# Designing a minibinder for a DinB superfamily protein

The target is a DinB superfamily protein from Actinomycetes.

Target sequence: MTTSESTELTRTLAELRAGVRVTVRDLTDADIAKRTTVSELTLGGIIKHLTQGERAWTHIMCARPGVPDRMFDTSQYYLDGESLASLLADYEAAAAETDAAVAALSDLSATVPLPEAPWHPGVINHWSARRILLHLVKETAQHAGHADLIRESLDGAQSTGA

Starting binder sequence: GKMILISEKLIDDLLEILKKYDPKFAKKNKKDIRNYFSAVGKATEKEAIKALEDVIFWFNADHKLRIVKKFKKKIKENN

Predicted structure:
């Protein structure tokens, strides 16, 4: 189902993803692995995390059984040999999966159960598809801002004139 | 891997770490977090970190990475 609301949410998310992609334009695999702030976040780690997040939340939004792969795992923030090219391709694929999942929704107000938190057994929270999409927008916007600052630090670090 | 003991002291150390990043969360969930980690008992470091990741899922990404790093240090100090 495509509505004015679902179109605005997916367009906003697409604009934010494009902003993230701009931050890594013309960078090398080595550049995207660099830590340039007191945080351990890197440009590559951000793209990897956003990719996994889109897949995890579409899994939930589509009411698929089980816990989304690596949803809780902090390794999603750290590179393990991935290239910039592979990260961008994977991010694009995840984005297409999100857009397809939204197009298949019948009602943004319909709720789905979240995975049960292992440390709170028996407590099942429910979110609407709208809430899930807003969460993706929030995550992508927050990390786009982080990526802007990390990229700016890289440019300064690389402007030695060597 | 090497088995570690999830001692009461290690759990106390974890709760102090969480308190620094989200004191309201730490206070509200103190009992549930202690029960969860006590039930783990003996684990590999990987399993202990996974238990922590379950608890801090909703934390800010930067905070999660710092909390995991600090907890790894406490595991080492207690074992």
């Amino acid at each position: 189902m495509t509505t004015s609301e679902s179109t605005e949410l997916t367009r906003t998310l697409a604009e934010l993803r494009a902003g993230v992609r701009v931050t890594v334009r013309d960078l090398t695999d080595a550049d995207i692995a660099k830590r340039t702030t007191v945080s351990e976040l890197t440009l590559g780690g951000i793209i990897k995390h956003l990719t996994q997040g889109e897949r995890a939340w579409t899994h939930i939004m589509c009411a698929r059984p089980g816990v989304p792969d690596r949803m809780f795992d902090t390794s999603q923030y750290y590179l393990d040999g991935e290239s910039l090219a592979s990260l961008l391709a994977d991010y694009e694929a995840a984005a297409a999966e999100t857009d397809a999942a939204v197009a298949a929704l019948s009602d943004l107000s319909a709720t789905v159960p979240l995975p049960e938190a292992p440390w709170h057994p028996g407590v099942i929270n429910h979110w609407s598809a709208r809430r899930i999409l807003l969460h993706l927008v929030k995550e992508t916007a927050q990390h786009a801002g982080h990526a802007d600052l990390i990229r700016e630090s890289l440019d300064g670090a690389q402007s030695t004139g060597a | 891997g090497k088995m570690i003991l999830i001692s009461e002291k290690l759990i106390d150390d974890l709760l102090e770490i969480l308190k620094k990043y989200d004191p309201k969360f730490a206070k509200k969930n103190k009992k549930d977090i202690r029960n969860y980690f006590s039930a783990v008992g003996k684990a590999t470091e990987k399993e202990a970190i996974k238990a922590l990741e379950d608890v801090i899922f909703w934390f800010n990404a930067d905070h999660k990475l710092r909390i995991v790093k600090k907890f790894k240090k406490k595991i080492k100090e207690n074992n």

All structures and binding effects here are computed predictions, and none has been measured.

## Helix 4 and the target's Y77

Q: With A61V and V68I in the starting binder, does predicted binding go down?

A: Yes, it goes down. Both changes enlarge side chains in helix 4. A61 touches the target's Y77, while valine also reaches L41 and H143, and I68 settles against the target's T74, which V68 only grazes. However, the binder's L65 loses T74, and its K69 loses a salt bridge to the target's E40. The added bulk may displace the helix, though neither change is tested alone. The starting design remains the parent, the best design so far, on which the next trial builds.

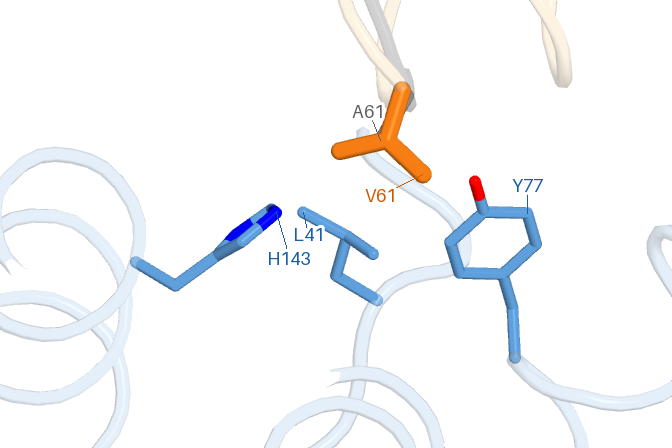
A61V beside the target's L41, Y77 and H143, with the old side chain gray, the new one orange and target residues blue. In every panel, a dashed line is a polar contact in that particular model; a bond that most other predictions lack is treated as absent in the text.

## Helix 2 and the target's W119

Q: Does the variant with K24R and N29H enhance binding to the target?

A: Yes, it enhances predicted binding. In the binder's helix 2, position 24 has no lasting target contact as lysine or arginine, and position 29 lies against the target's W119 as asparagine or histidine. A histidine ring may suit the flat tryptophan better, but the contacts don't explain the gain or say which change is responsible. Both are carried into the new parent.

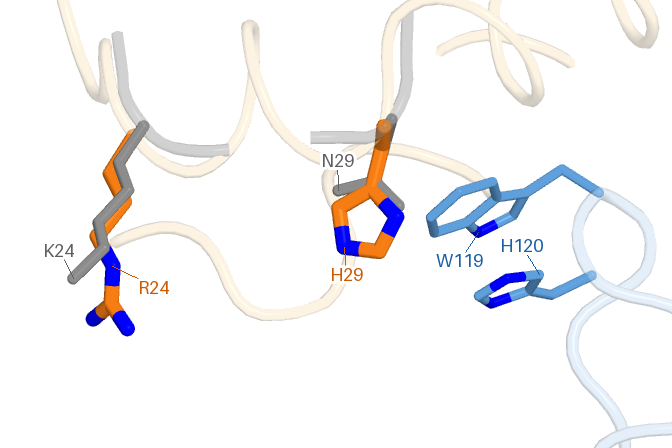
N29H and K24R, shown with the target's W119 and H120.

## Along helices 4 and 2

Q: Consider L65P. Does it raise, lower or preserve binding?

A: It lowers predicted binding sharply. The binder's L65 nestles among the target's E40, T74, Y77 and Y78, and with proline there is no reliable model of the complex. Proline lacks both leucine's reach and the backbone NH that a helix uses for hydrogen bonding, so either loss could matter. The parent keeps leucine.

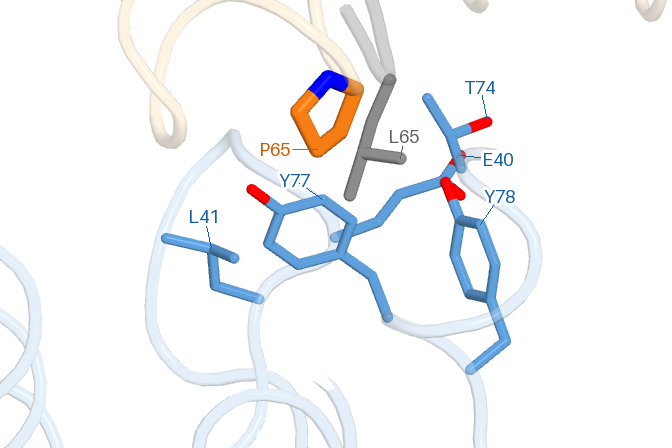
L65P with the target's E40, L41, T74, Y77 and Y78.

Q: How do H29K and D32S change affinity for the target?

A: They probably lower it a great deal. Both helix 2 positions still touch the target's W119, but serine does not make the hydrogen bond from D32 to the target's H120, and the binder's I33 comes away from W119. Trading a ring for a flexible chain while shortening a nearby residue may loosen the hold on this tryptophan. The two effects can't be separated, and both changes are dropped.

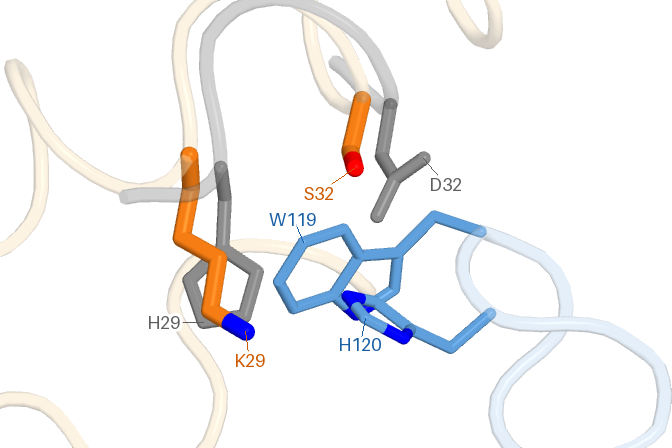
D32S and H29K next to the target's W119 and H120.

Q: Does D62E leave the binder better or worse at binding than the parent?

A: Worse, by prediction. At this helix 4 position, both acids hydrogen-bond to the target's S39. With glutamate, though, the target's E40 loses its contact with the binder's L65 and its salt bridge with K69. One extra methylene may force the helix to shift to keep the S39 bond, so D62 stays.

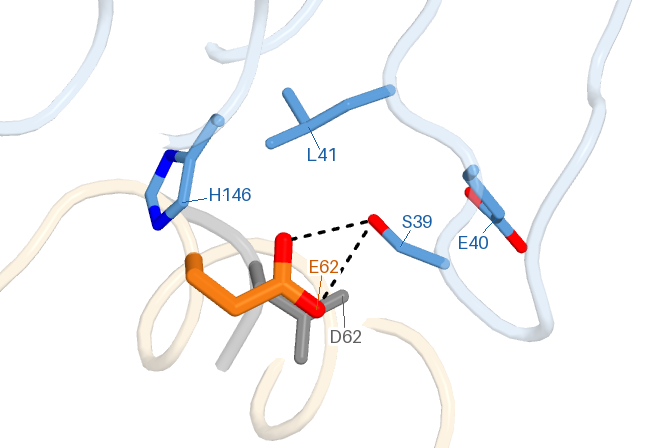
D62E with the target's S39, E40, L41 and H146.

## Helices 3 and 2 around the target's P118

Q: Would I regret ordering D54Y, as far as binding goes?

A: Probably not, since predicted binding improves. In helix 3, D54 touches the target's P118 and makes a backbone hydrogen bond to W119. Tyrosine keeps both and also reaches the target's F72. The binder's K50 gains a salt bridge to the target's D73, while its W58 loses touch with the target's H135. A longer, uncharged side chain plausibly suits the greasy surface of F72 and P118 better than aspartate. D54Y joins the parent.

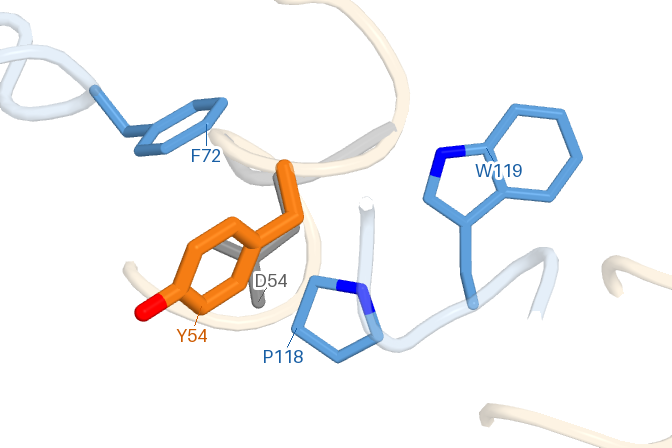
D54Y beside the target's F72, P118 and W119.

Q: After Y54F, does predicted binding go down?

A: No, it stays about level. Phenylalanine keeps tyrosine's contacts with the target's F72 and P118, along with the backbone bond to W119. The hydroxyl therefore seems to contribute little. With nothing clearly gained, the parent keeps Y54.

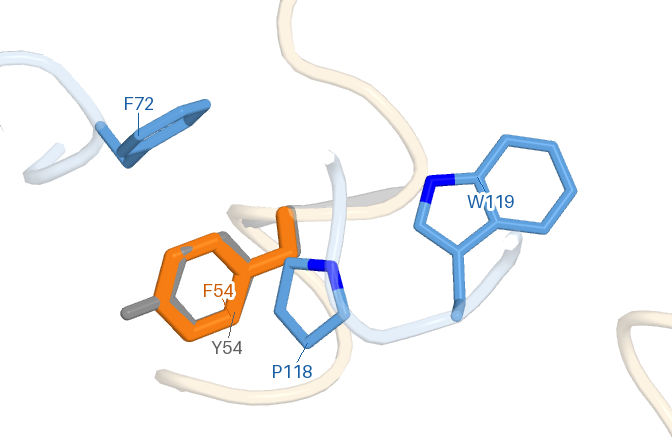
Y54F beside the target's F72, P118 and W119.

Q: Does the Y36R variant enhance binding?

A: No, it greatly reduces predicted binding. The binder's Y36, in helix 2, rests against the target's P118 and W119. Arginine still touches P118 and hydrogen-bonds to its backbone, but gives up W119. The binder's Y54 also loses its backbone bond to W119, and W58 and L65 slip off the target's L114 and L41, respectively. New polar bonds, including one from the binder's R66 to the backbone of the target's V38, apparently cannot replace the aromatic fit. Y36 stays.

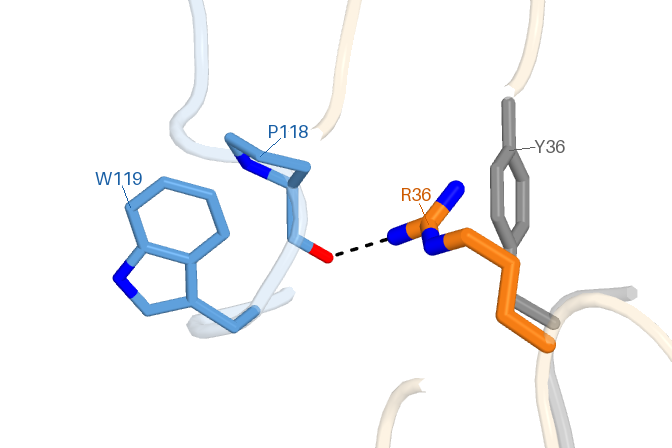
Y36R with the target's P118 and W119.

## Side chains of helices 4 and 3

Q: Consider L65A. Does it raise, lower or preserve binding?

A: It lowers predicted binding severely. In the current parent, L65 touches the target's E40, L41, T74, Y77 and Y78, whereas the alanine variant cannot be placed on the target with any certainty. Alanine is comfortable in a helix, so this result and L65P together suggest that leucine's hydrophobic bulk is itself needed. L65 is kept.

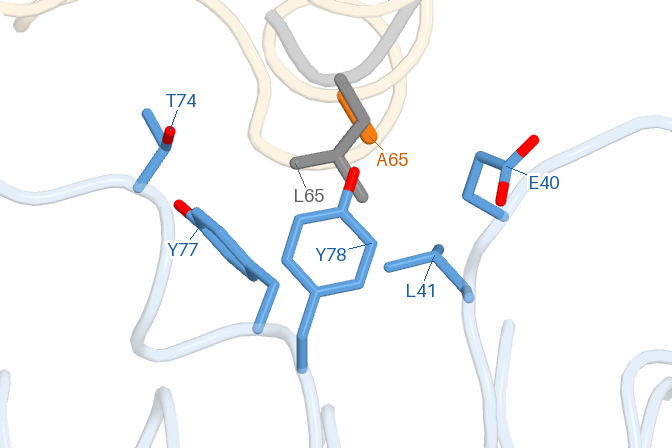
L65A with the target's E40, L41, T74, Y77 and Y78.

Q: How do V55Q and A61K change affinity?

A: They probably lower it drastically, and no dependable binding arrangement emerges. In the parent, V55 of helix 3 touches the target's W119, and A61 of helix 4 touches its Y77. Each change puts a longer, polar side chain where a small nonpolar one meets an aromatic ring. Crowding or a buried charge could be the cause, but the trial can't single out either change. Neither is kept.

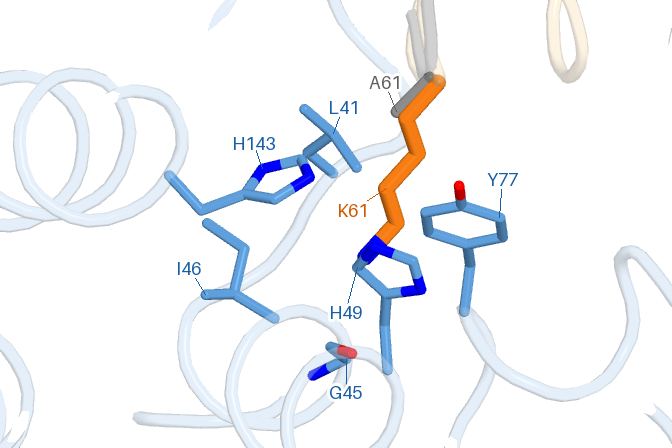
A61K laid onto the earlier design's pose, with the target's L41, G45, I46, H49, Y77 and H143.

Q: Is the binder with Y54Q better or worse at binding than the parent?

A: Neither, as predicted binding looks about equal. Like tyrosine, glutamine touches the target's F72 and P118 and keeps the backbone bond to W119. A ring thus appears unnecessary. What tyrosine, phenylalanine and glutamine share, unlike aspartate, is a neutral side chain long enough to reach F72, and either property may explain the earlier gain. Y54 remains in the parent.

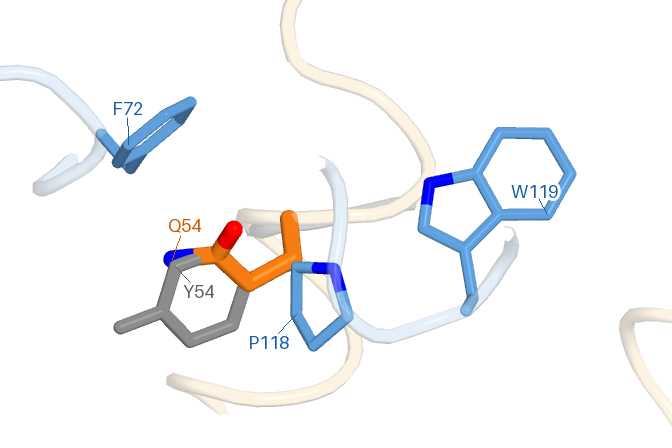
Y54Q beside the target's F72, P118 and W119.

## The loop facing the target's W57

Q: Would I regret ordering W58M together with D62K?

A: Probably, because predicted binding gets much worse. The binder's W58, in the loop between helices 3 and 4, lies against the target's W57, L114 and W127. Methionine keeps the first two but trades W127 for F72. Lysine at 62 loses the bond to the target's S39 and only brushes Q142. The whole binder shifts, making some new contacts but pulling its F25, H29 and I33 off the target's W119. Losing the broad ring, reversing the charge, or both may unseat it. The parent is unchanged.

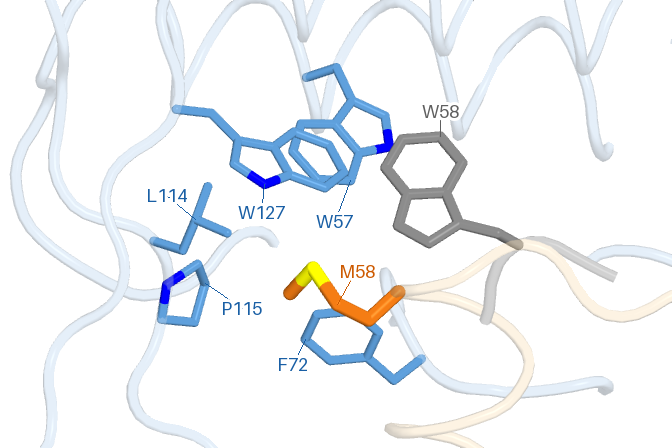
W58M with the old binder laid onto the new pose, showing the target's W57, F72, L114, P115 and W127.

Q: After Y54F and F57Y, does predicted binding go down?

A: No, it holds about level. Position 54 keeps its contacts, as with Y54F alone. The binder's loop residue 57 still touches the target's W57, M71 and F72, and its new hydroxyl hydrogen-bonds to that tryptophan. Meanwhile, the binder's W58 swaps the target's L114 for H135, and its L65 loses the target's E40 and L41. These gains and losses may cancel, and the pair is not adopted.

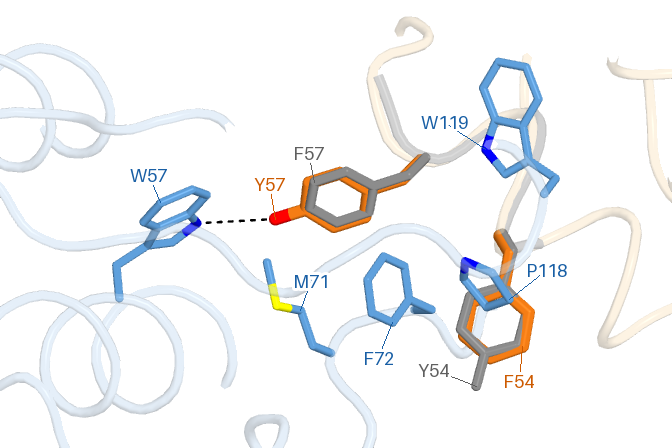
F57Y and Y54F with the target's W57, M71, F72, P118 and W119.

## Charged residues facing the target's D73 to Y77

Q: Does the K64L variant enhance binding?

A: No, it reduces predicted binding steeply. The binder's K64, in helix 4, both lies against the target's Y77 and hydrogen-bonds to it. With leucine, no trustworthy complex is found. Leucine offers a greasy surface but is shorter, branched and unable to donate that bond, so lysine's slender chain and polar tip may both count. K64 stays.

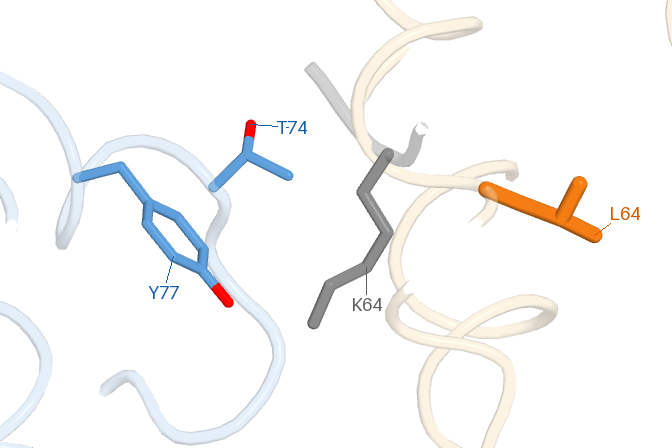
K64L laid onto the earlier design's pose, with the target's T74 and Y77.

Q: Consider K50W with E53K. Do they raise, lower or preserve binding?

A: They lower predicted binding heavily, leaving the binder's placement uncertain. In the parent's helix 3, K50 forms a salt bridge with the target's D73. E53 sits near that same acid, so a lysine might look attractive there, but the glutamate also hydrogen-bonds to the side chain and backbone of the target's T74. Giving up those bonds and the salt bridge may outweigh any relief of repulsion, though the changes aren't tested separately. Both are discarded.

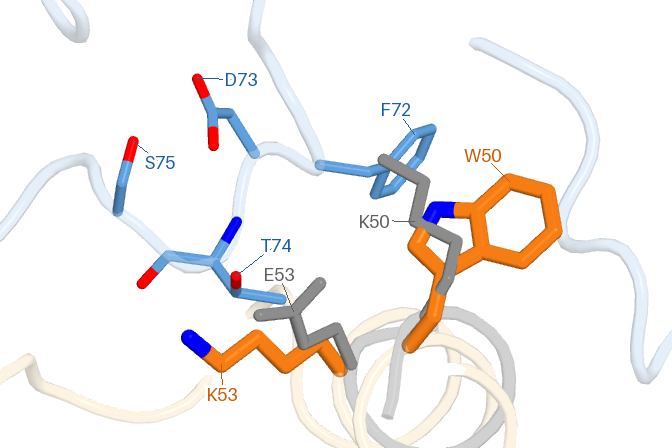
E53K and K50W with the target's F72, D73, T74 and S75.

## What this target wants from a binder

The best design carries K24R, N29H and D54Y. It is predicted to bind far better than the starting design, and its interface is modelled with confidence.

Final binder sequence: GKMILISEKLIDDLLEILKKYDPRFAKKHKKDIRNYFSAVGKATEKEAIKALEYVIFWFNADHKLRIVKKFKKKIKENN

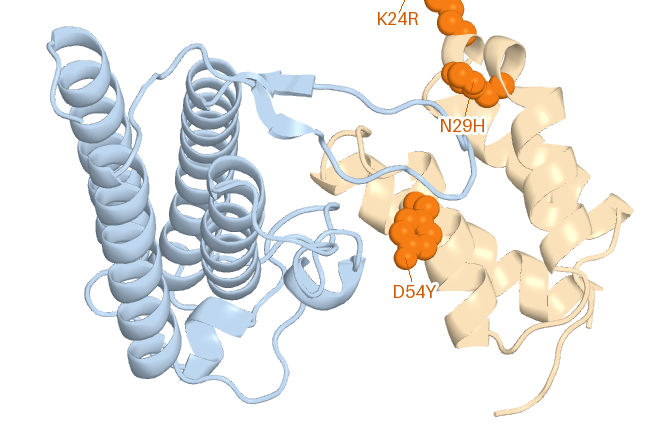
The final complex, with the target pale blue, the binder pale orange and side chains that differ from the start as orange spheres.

The predictions favor surrounding the target's W119 with the binder's F25, H29, D32, I33, Y36 and V55, with an aromatic ring at 36 that also covers the target's P118. At binder position 54, they favor a neutral side chain that reaches the target's F72, and tyrosine, phenylalanine and glutamine serve about equally. In the binder's loop, phenylalanine or tyrosine appears to suit 57, and W58 looks worth keeping against the target's tryptophans, though it is only changed as part of a pair.

In helix 4, the predictions favor leucine at 65, lysine at 64 for the target's Y77, and the short aspartate at 62 for its S39. Paired changes suggest, less firmly, keeping the binder's A61 small and retaining K50 and E53 opposite the target's D73 and T74.

The changes to avoid, by these predictions, are those that shrink L65, strip the polar tip from K64, lengthen D62 or swap the ring of Y36 for a charge. A new contact is no guarantee of better modelled binding, especially when established contacts are lost elsewhere.